# Nanobody side chains against an RCK N-terminal domain-containing protein

The target, an RCK N-terminal domain-containing protein from Bacteroidota: MKKFEILLVVKSTAPVIEKLKNHNNINIHLANDEEQAIDQMSARNIDIIVYEGSADFSLRNKLKSLKTILRPDAEIVEYDERNLNALPDDLKMAMEKINSKYDGMPKFFEGPELD

The starting nanobody, numbered sequentially along the chain: QVQLVESGGGLVQPGGRLRLSCAASGFTGSPTFSQWYRQSPGTERELVAAILIRDGRTDYGDSVKGRFTISRDNAKTTVYLEMNSLKPEDTATYYCSAHQKGTEYWGRGTQVTVSS

Folding the sequences together gives this model.
């Protein structure tokens, strides 16, 4: 069974990793700068790129461009460290968007029941 | 000591063309990723184009697709922006950026004015 491949782009990760680590429908890959993000996107079929929304505009724009260049079908999800509880729902929406691109069949069974 | 210097801006009539250059000096090796941005007074900075230096793949902002082309020289130290079919809405200060080893560098900008 396939899982969603998540690239988490963060400089300091503990709270967001703890929020996500016990979900059985995702694999988390880490990058703490643009070179690591390029390496991960080049080497893996990344489905969702996750970054913290208070990051400066430069990181946001870099990730948008890198997504378009390296993984055009990937979704980007921005999270707010002050409202980390919203992240699972935002990921579900991204997963639904990815699954809606497949003719008649979701990419992943077991629907994204993140909590 | 690391510097990015934009050049090639100026005043041009609608429908005209310009070529911007972004020359990099002081880097150890080639940057990994480079972008052109633009900004008009009172607006947010807008992505114009991006290039992955190692293999030349590119991305463009929606408002410039088909009119602008980003490229690099063989030495991978200069990034260009070829601007065709210029419109008054393209009037802005154009900035280049380059990324190396987790650090982003910016030039001071070059002005492009499109006016009849």
């Amino acid at each position: 069974m396939k899982k969603f491949e998540i690239l988490l782009v963060v400089k300091s990760t503990a709270p967001v990793i703890e929020k996500l680590k016990n979900h059985n429908n995702i694999n988390i890959h880490l990058a703490n700068d643009e070179e690591q993000a390029i390496d991960q996107m080049s080497a893996r079929n990344i489905d969702i790129i996750v970054y913290e929304g208070s990051a400066d505009f430069s990181l946001r724009n870099k990730l948008k461009s890198l997504k378009t260049i390296l993984r055009p079908d990937a979704e980007i999800v921005e999270y707010d460290e002050r409202n980390l509880n919203a992240l699972p729902d935002d990921l579900k929406m991204a997963m639904e968007k990815i699954n809606s691109k497949y003719d008649g069949m979701p990419k992943f069974f077991e629907g994204p029941e993140l909590d | 000591q690391v510097q990015l210097v934009e050049s090639g801006g100026g005043l041009v009539q609608p429908g005209g063309r310009l070529r911007l250059s972004c020359a990099a000096s002081g880097f150890t090796g080639s940057p990994t990723f480079s972008q052109w941005y633009r900004q008009s007074p009172g607006t947010e900075r807008e992505l114009v184009a991006a290039i992955l230096i190692r293999d030349g793949r590119t991305d463009y902002g929606d408002s410039v697709k088909g009119r602008f082309t980003i490229s690099r020289d063989n030495a991978k130290t200069t990034v260009y922006l070829e601007m065709n079919s210029l419109k008054p809405e393209d009037t802005a200060t154009y900035y280049c950026s380059a990324h190396q080893k987790g650090t982003e560098y910016w030039g001071r900008g070059t002005q492009v004015t499109v006016s009849s």

All structures and outcomes here were computed, with each swap judged from a predicted interface rather than a measurement.

## CDR3 and its neighbouring loops

The first candidate carried p.Glu104Asp in CDR3, and the modelled interface deteriorated. The binder's Glu104 had hydrogen-bonded to target Ser58, whereas the variant could not be placed reliably. Aspartate keeps the charge but is a carbon shorter, so it may have lacked reach in this setting.

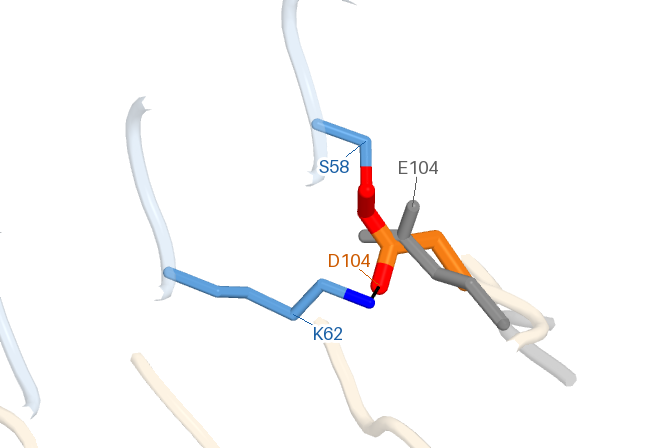
p.Glu104Asp beside target Ser58 and Lys62, with the old side chain gray, the new one orange and target residues blue. Dashes in these pictures mark polar contacts in a single prediction; only those that persist from model to model count as bonds in the text.

Combining p.Gln35Asp, p.Leu52Lys, p.Arg54Phe and p.Gly102Ile also made the modelled interface deteriorate. Binder Gln35 had hydrogen-bonded to target Ser65, Leu52 had rested on target Ile38, and the Gly102 backbone had bonded to target Glu34, while Arg54 only grazed the surface. Charging a hydrophobic contact or stiffening the loop could each have hurt, but the complex was too uncertain to tell. The start remained the running best.

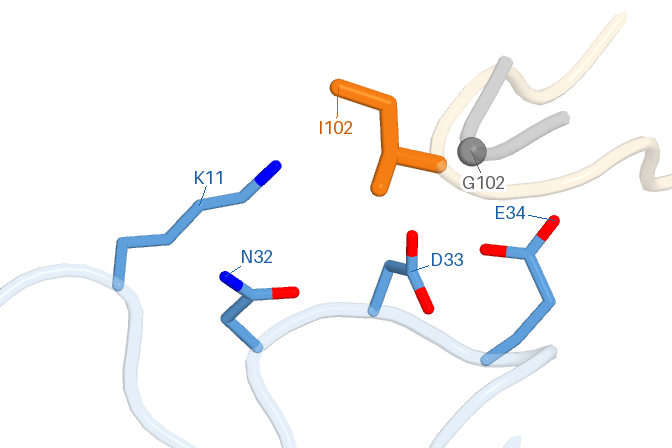
p.Gly102Ile laid onto the earlier pose, near target Asn32, Asp33 and Glu34.

With p.Thr32Ile and p.Phe33Met in CDR1 alongside p.Glu104Asp, the modelled interface improved greatly. Binder Ile32 extended threonine's contact with target Glu35 to Glu34. Met33 kept phenylalanine's packing against target Lys62 and Leu66 but left Ser65, which now hydrogen-bonded to binder Asp59, and binder Tyr37 gained target Phe57.

Binder Asp104 held target Ser58 and added a salt bridge to Lys62, despite the nearby negative charges of Glu34 and Asp56. Since this swap had hurt alone, one or both CDR1 changes probably helped it settle. All three were carried forward in the new running best.

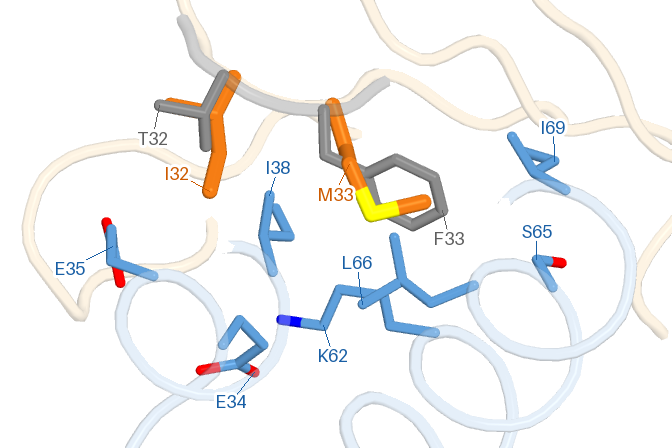
p.Phe33Met and p.Thr32Ile among target Glu34, Glu35, Lys62, Ser65 and Leu66.

Next came p.Arg54Lys, p.Arg57Lys, p.His99Arg and p.Asp104Thr, and the modelled interface deteriorated sharply, leaving no dependable pose. In CDR2, Arg54 had lacked a steady partner and Arg57 had lain against target Ile69. The CDR3 swaps seem likelier causes: binder His99 had hydrogen-bonded to target Glu35 and Lys62, and arginine could repel that lysine just as threonine removed its salt bridge.

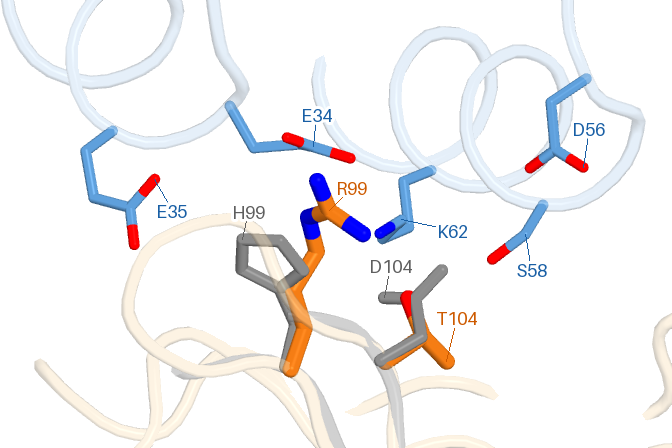
p.His99Arg and p.Asp104Thr laid onto the earlier pose, with target Glu34, Glu35, Ser58 and Lys62.

On its own, p.His99Tyr improved the modelled interface and became part of the running best. The binder's tyrosine still packed against target Glu34 and Lys62, but traded histidine's hydrogen bonds for one to Glu34. The binder's Lys101 backbone also let go of target Glu35. A larger ring may better cover the carbon stems of these charged residues while offering a hydroxyl to the acid.

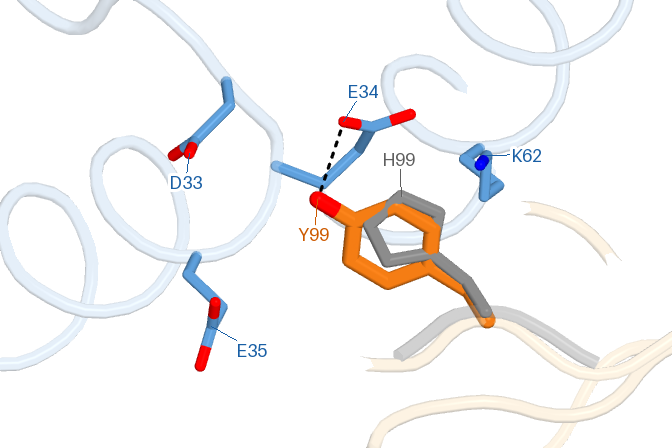
p.His99Tyr with target Asp33, Glu34, Glu35 and Lys62.

The modelled interface deteriorated with p.Ile32Ala, p.Arg57Lys, p.Tyr99Trp and p.Lys101Arg. Binder Ala32 touched target Glu34 instead of Glu35, and Lys57 stayed on target Ile69. Trp99 additionally reached target Leu59 and Leu66 but lost tyrosine's hydrogen bond, while the previously idle position 101 gained a backbone bond to target Glu34.

Elsewhere, binder Arg54 formed a salt bridge with target Asp39, and Gln35 replaced Asp59 as the binder's partner for target Ser65. The new contacts apparently did not repay the losses, though no single swap can be blamed.

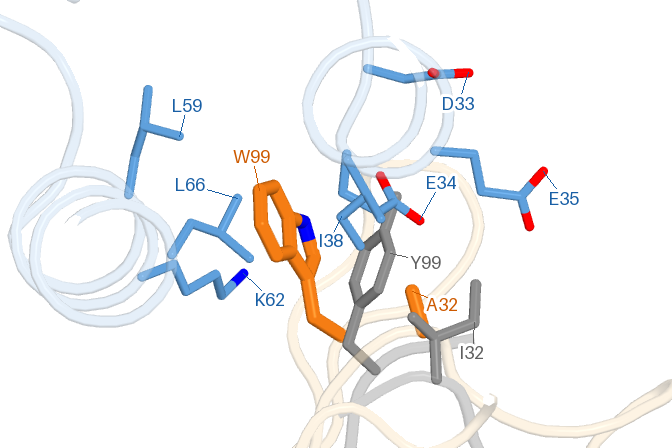
p.Tyr99Trp and p.Ile32Ala with target Glu34, Glu35, Leu59, Lys62 and Leu66.

After p.Thr103Val, the modelled interface was essentially unchanged, so the running best kept threonine. Neither of these similarly shaped CDR3 residues engaged the target consistently, which probably explains why the hydroxyl was dispensable.

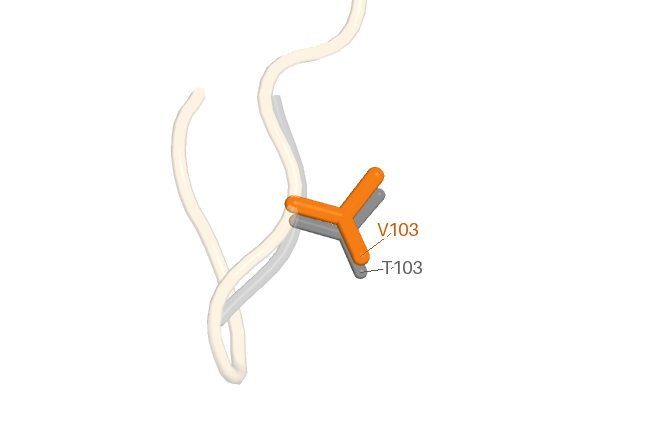
p.Thr103Val, with no target residue close enough to draw.

## CDR2 beside target Ile69

A candidate with p.Arg57Glu, p.Thr58Gly and p.Gly102Asn brought a steep deterioration in the modelled interface. Binder Arg57 had leaned on target Ile69, Thr58 had just brushed it, and Gly102 had no regular partner by this stage. Reversing a charge against this acidic target or loosening the backbone with glycine might be responsible, but no trustworthy complex emerged to check.

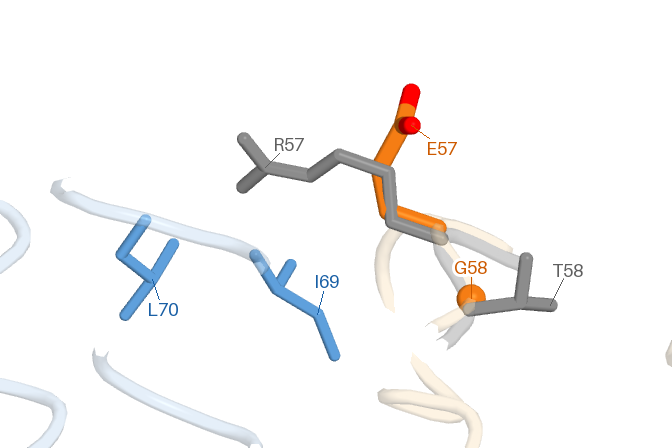
p.Arg57Glu and p.Thr58Gly near target Ile69 and Leu70.

Tried alone, p.Arg57Lys left the modelled interface about level and was not kept. The binder's lysine lay against target Ile69 as arginine had, suggesting that either long, positively charged side chain can supply this contact.

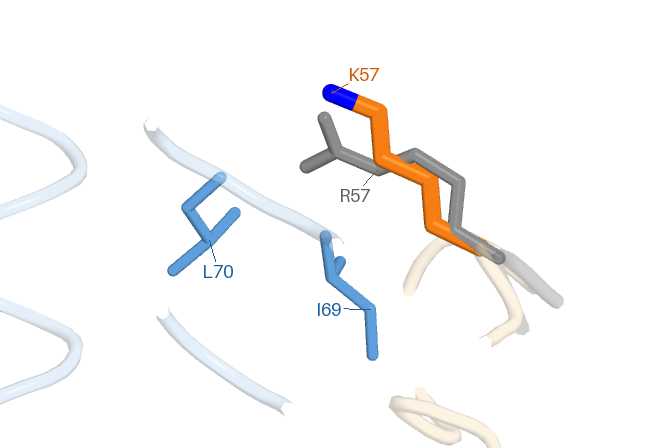
p.Arg57Lys beside target Ile69 and Leu70.

## Around target Glu35 and Lys62

Under p.Gln35Leu, p.Tyr99Ser and p.Asp104Trp, the modelled interface deteriorated severely and the binder's position became uncertain. All three original binder residues had contacted target Lys62. Serine removed a ring and tryptophan replaced a compact charge with bulk, so the lysine plausibly lost much of its support at once.

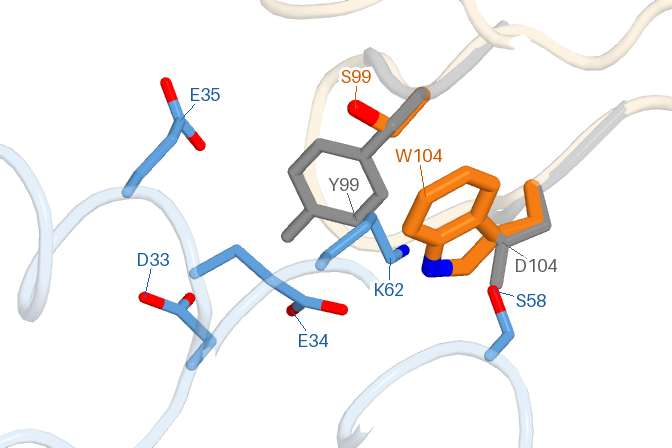
p.Asp104Trp and p.Tyr99Ser laid onto the earlier pose, with target Glu34, Ser58 and Lys62.

The swap p.Ile32Lys made no appreciable difference to the modelled interface, and isoleucine stayed. Binder Lys32 retained target Glu35, reached Ile38 and formed a salt bridge with Asp39. However, binder Tyr99 shifted toward target Asp33 and Glu35, giving up its Glu34 hydrogen bond and its Lys62 packing. Gains and losses may have cancelled.

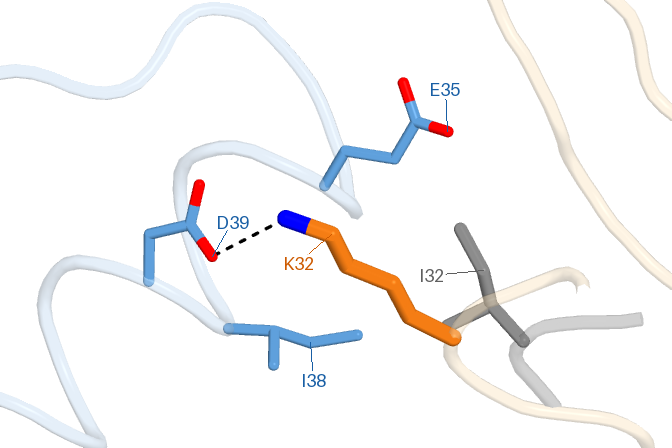
p.Ile32Lys with target Glu35, Ile38 and Asp39.

With p.Asp104Leu, the modelled interface deteriorated heavily, and no convincing pose was found. Leucine branches like aspartate but can neither hydrogen-bond to target Ser58 nor pair with Lys62. Removing the charge near target Glu34 and Asp56 seemingly could not compensate.

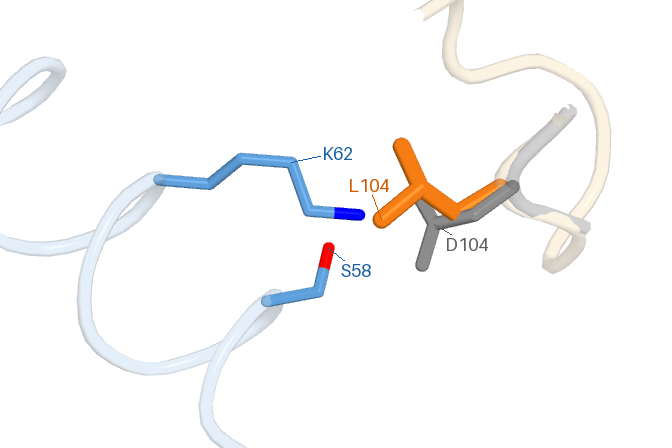
p.Asp104Leu laid onto the earlier pose, beside target Ser58 and Lys62.

Another large deterioration of the modelled interface followed p.Asp104Thr, again without a reliable placement. Threonine could in principle bond to target Ser58 but cannot form the Lys62 salt bridge, so polarity alone appeared insufficient.

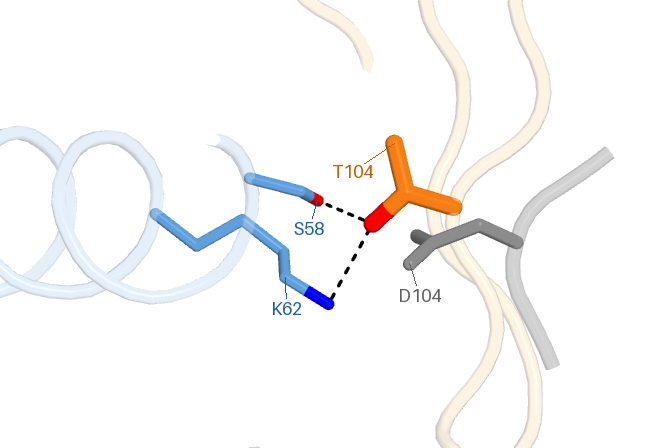
p.Asp104Thr beside target Ser58 and Lys62.

Together, p.Arg57Lys, p.Tyr99His and p.Asp104Glu made the modelled interface deteriorate drastically, and the pose was unresolved. The lysine had been harmless alone, which points toward CDR3. There, the binder gave up the tyrosine bonded to target Glu34 and lengthened the acid serving target Ser58 and Lys62.

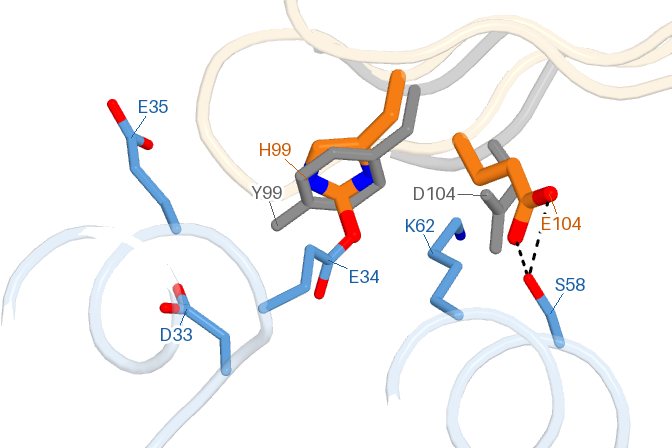
p.Tyr99His and p.Asp104Glu with target Glu34, Ser58 and Lys62.

## The CDR2 and CDR3 contact patches

The set p.Arg54Ser, p.Asp55Asn, p.Arg57Lys and p.Gly102Ser improved the modelled interface, and all four entered the running best. Binder position 54 remained without a steady partner, the formerly unengaged position 55 now skimmed target Ile69 and Leu70, and Lys57 kept target Ile69. Binder Ser102 added a hydrogen bond to target Asp33 that glycine had lacked. That bond, or removing a charge near the hydrophobic patch, could explain the gain, but neither was tested separately.

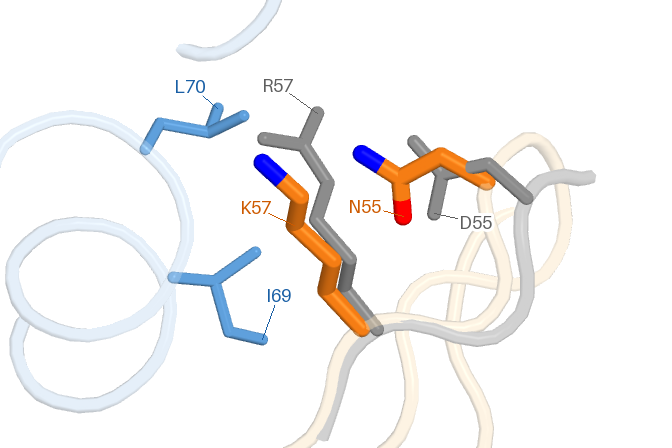
p.Arg57Lys and p.Asp55Asn near target Ile69 and Leu70.

For p.Leu52Asp, p.Tyr99Arg and p.Asp104Arg, the modelled interface deteriorated badly, with no credible docking. Binder Leu52 had nestled against target Leu66, Ile69 and Leu70, an unfavorable place for a carboxylate. The arginines replaced the binder's ring and acid beside target Lys62, probably introducing repulsion despite the target's nearby acids.

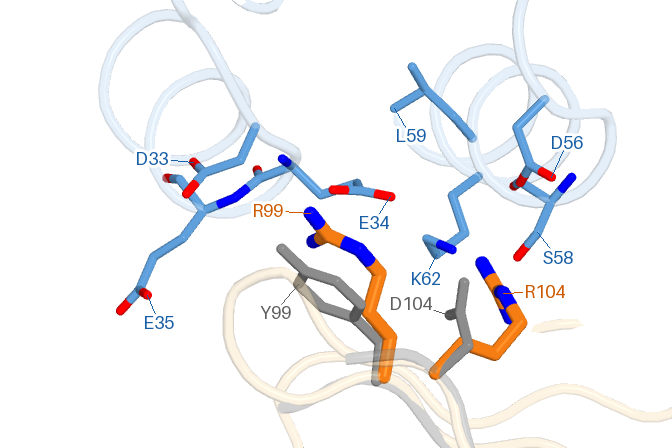
p.Tyr99Arg and p.Asp104Arg laid onto the earlier pose, with target Glu34, Asp56, Ser58 and Lys62.

Restoring glutamate with p.Asp104Glu caused the modelled interface to deteriorate sharply and left the pose in doubt. The charge was unchanged, so the extra carbon presumably spoiled the fit to target Ser58 and Lys62. Glutamate had been preferable in the starting nanobody, suggesting that the best length depended on the surrounding residues.

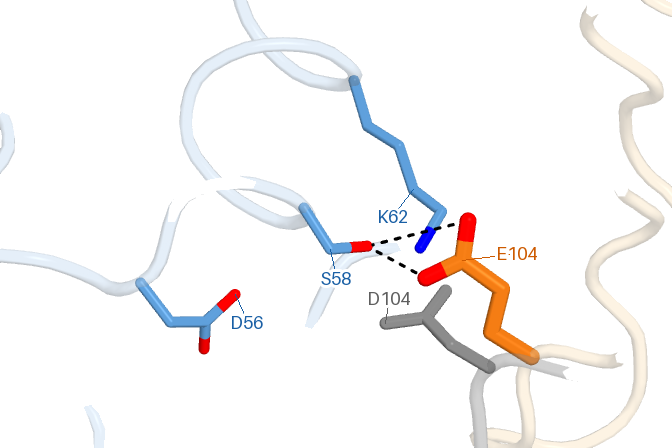
p.Asp104Glu with target Asp56, Ser58 and Lys62.

## What this target wants from a binder

The overall best carried p.Thr32Ile, p.Phe33Met, p.Arg54Ser, p.Asp55Asn, p.Arg57Lys, p.His99Tyr, p.Gly102Ser and p.Glu104Asp. Its modelled interface was confidently predicted and far better than the start's.

Its sequence: QVQLVESGGGLVQPGGRLRLSCAASGFTGSPIMSQWYRQSPGTERELVAAILISNGKTDYGDSVKGRFTISRDNAKTTVYLEMNSLKPEDTATYYCSAYQKSTDYWGRGTQVTVSS

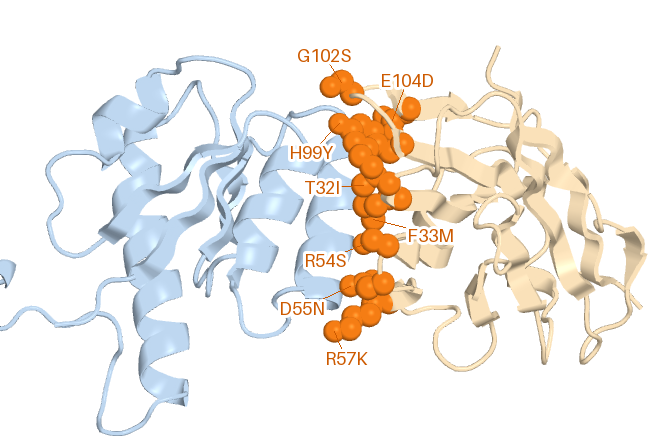
The whole final complex, with the target pale blue, the binder pale orange and the side chains changed from the start as orange spheres.

The predictions favor surrounding target Lys62 with binder Met33, Gln35, Tyr99 and Asp104. The clearest preference is for a short acid at 104, linking target Lys62 and Ser58, provided it comes with the altered CDR1. At 99 they favor tyrosine, which combines ring packing with a bond to target Glu34. Binder Ser102 bonds to target Asp33, and either isoleucine or lysine at 32 can cover target Glu35.

The favored design also covers target Leu66, Ile69 and Leu70 with binder Leu52, supported at Ile69 by lysine or arginine at 57. Binder Asp59 bonds to target Ser65, while framework Tyr37, Arg45 and Trp106 gather around target Phe57.

In this setting, the predictions argue against lengthening or neutralizing binder Asp104. Charges at binder position 52, glutamate at 57 and arginine at 99 also look risky, though they appeared only in combinations. An added salt bridge is not expected to help if it displaces the contacts around target Lys62.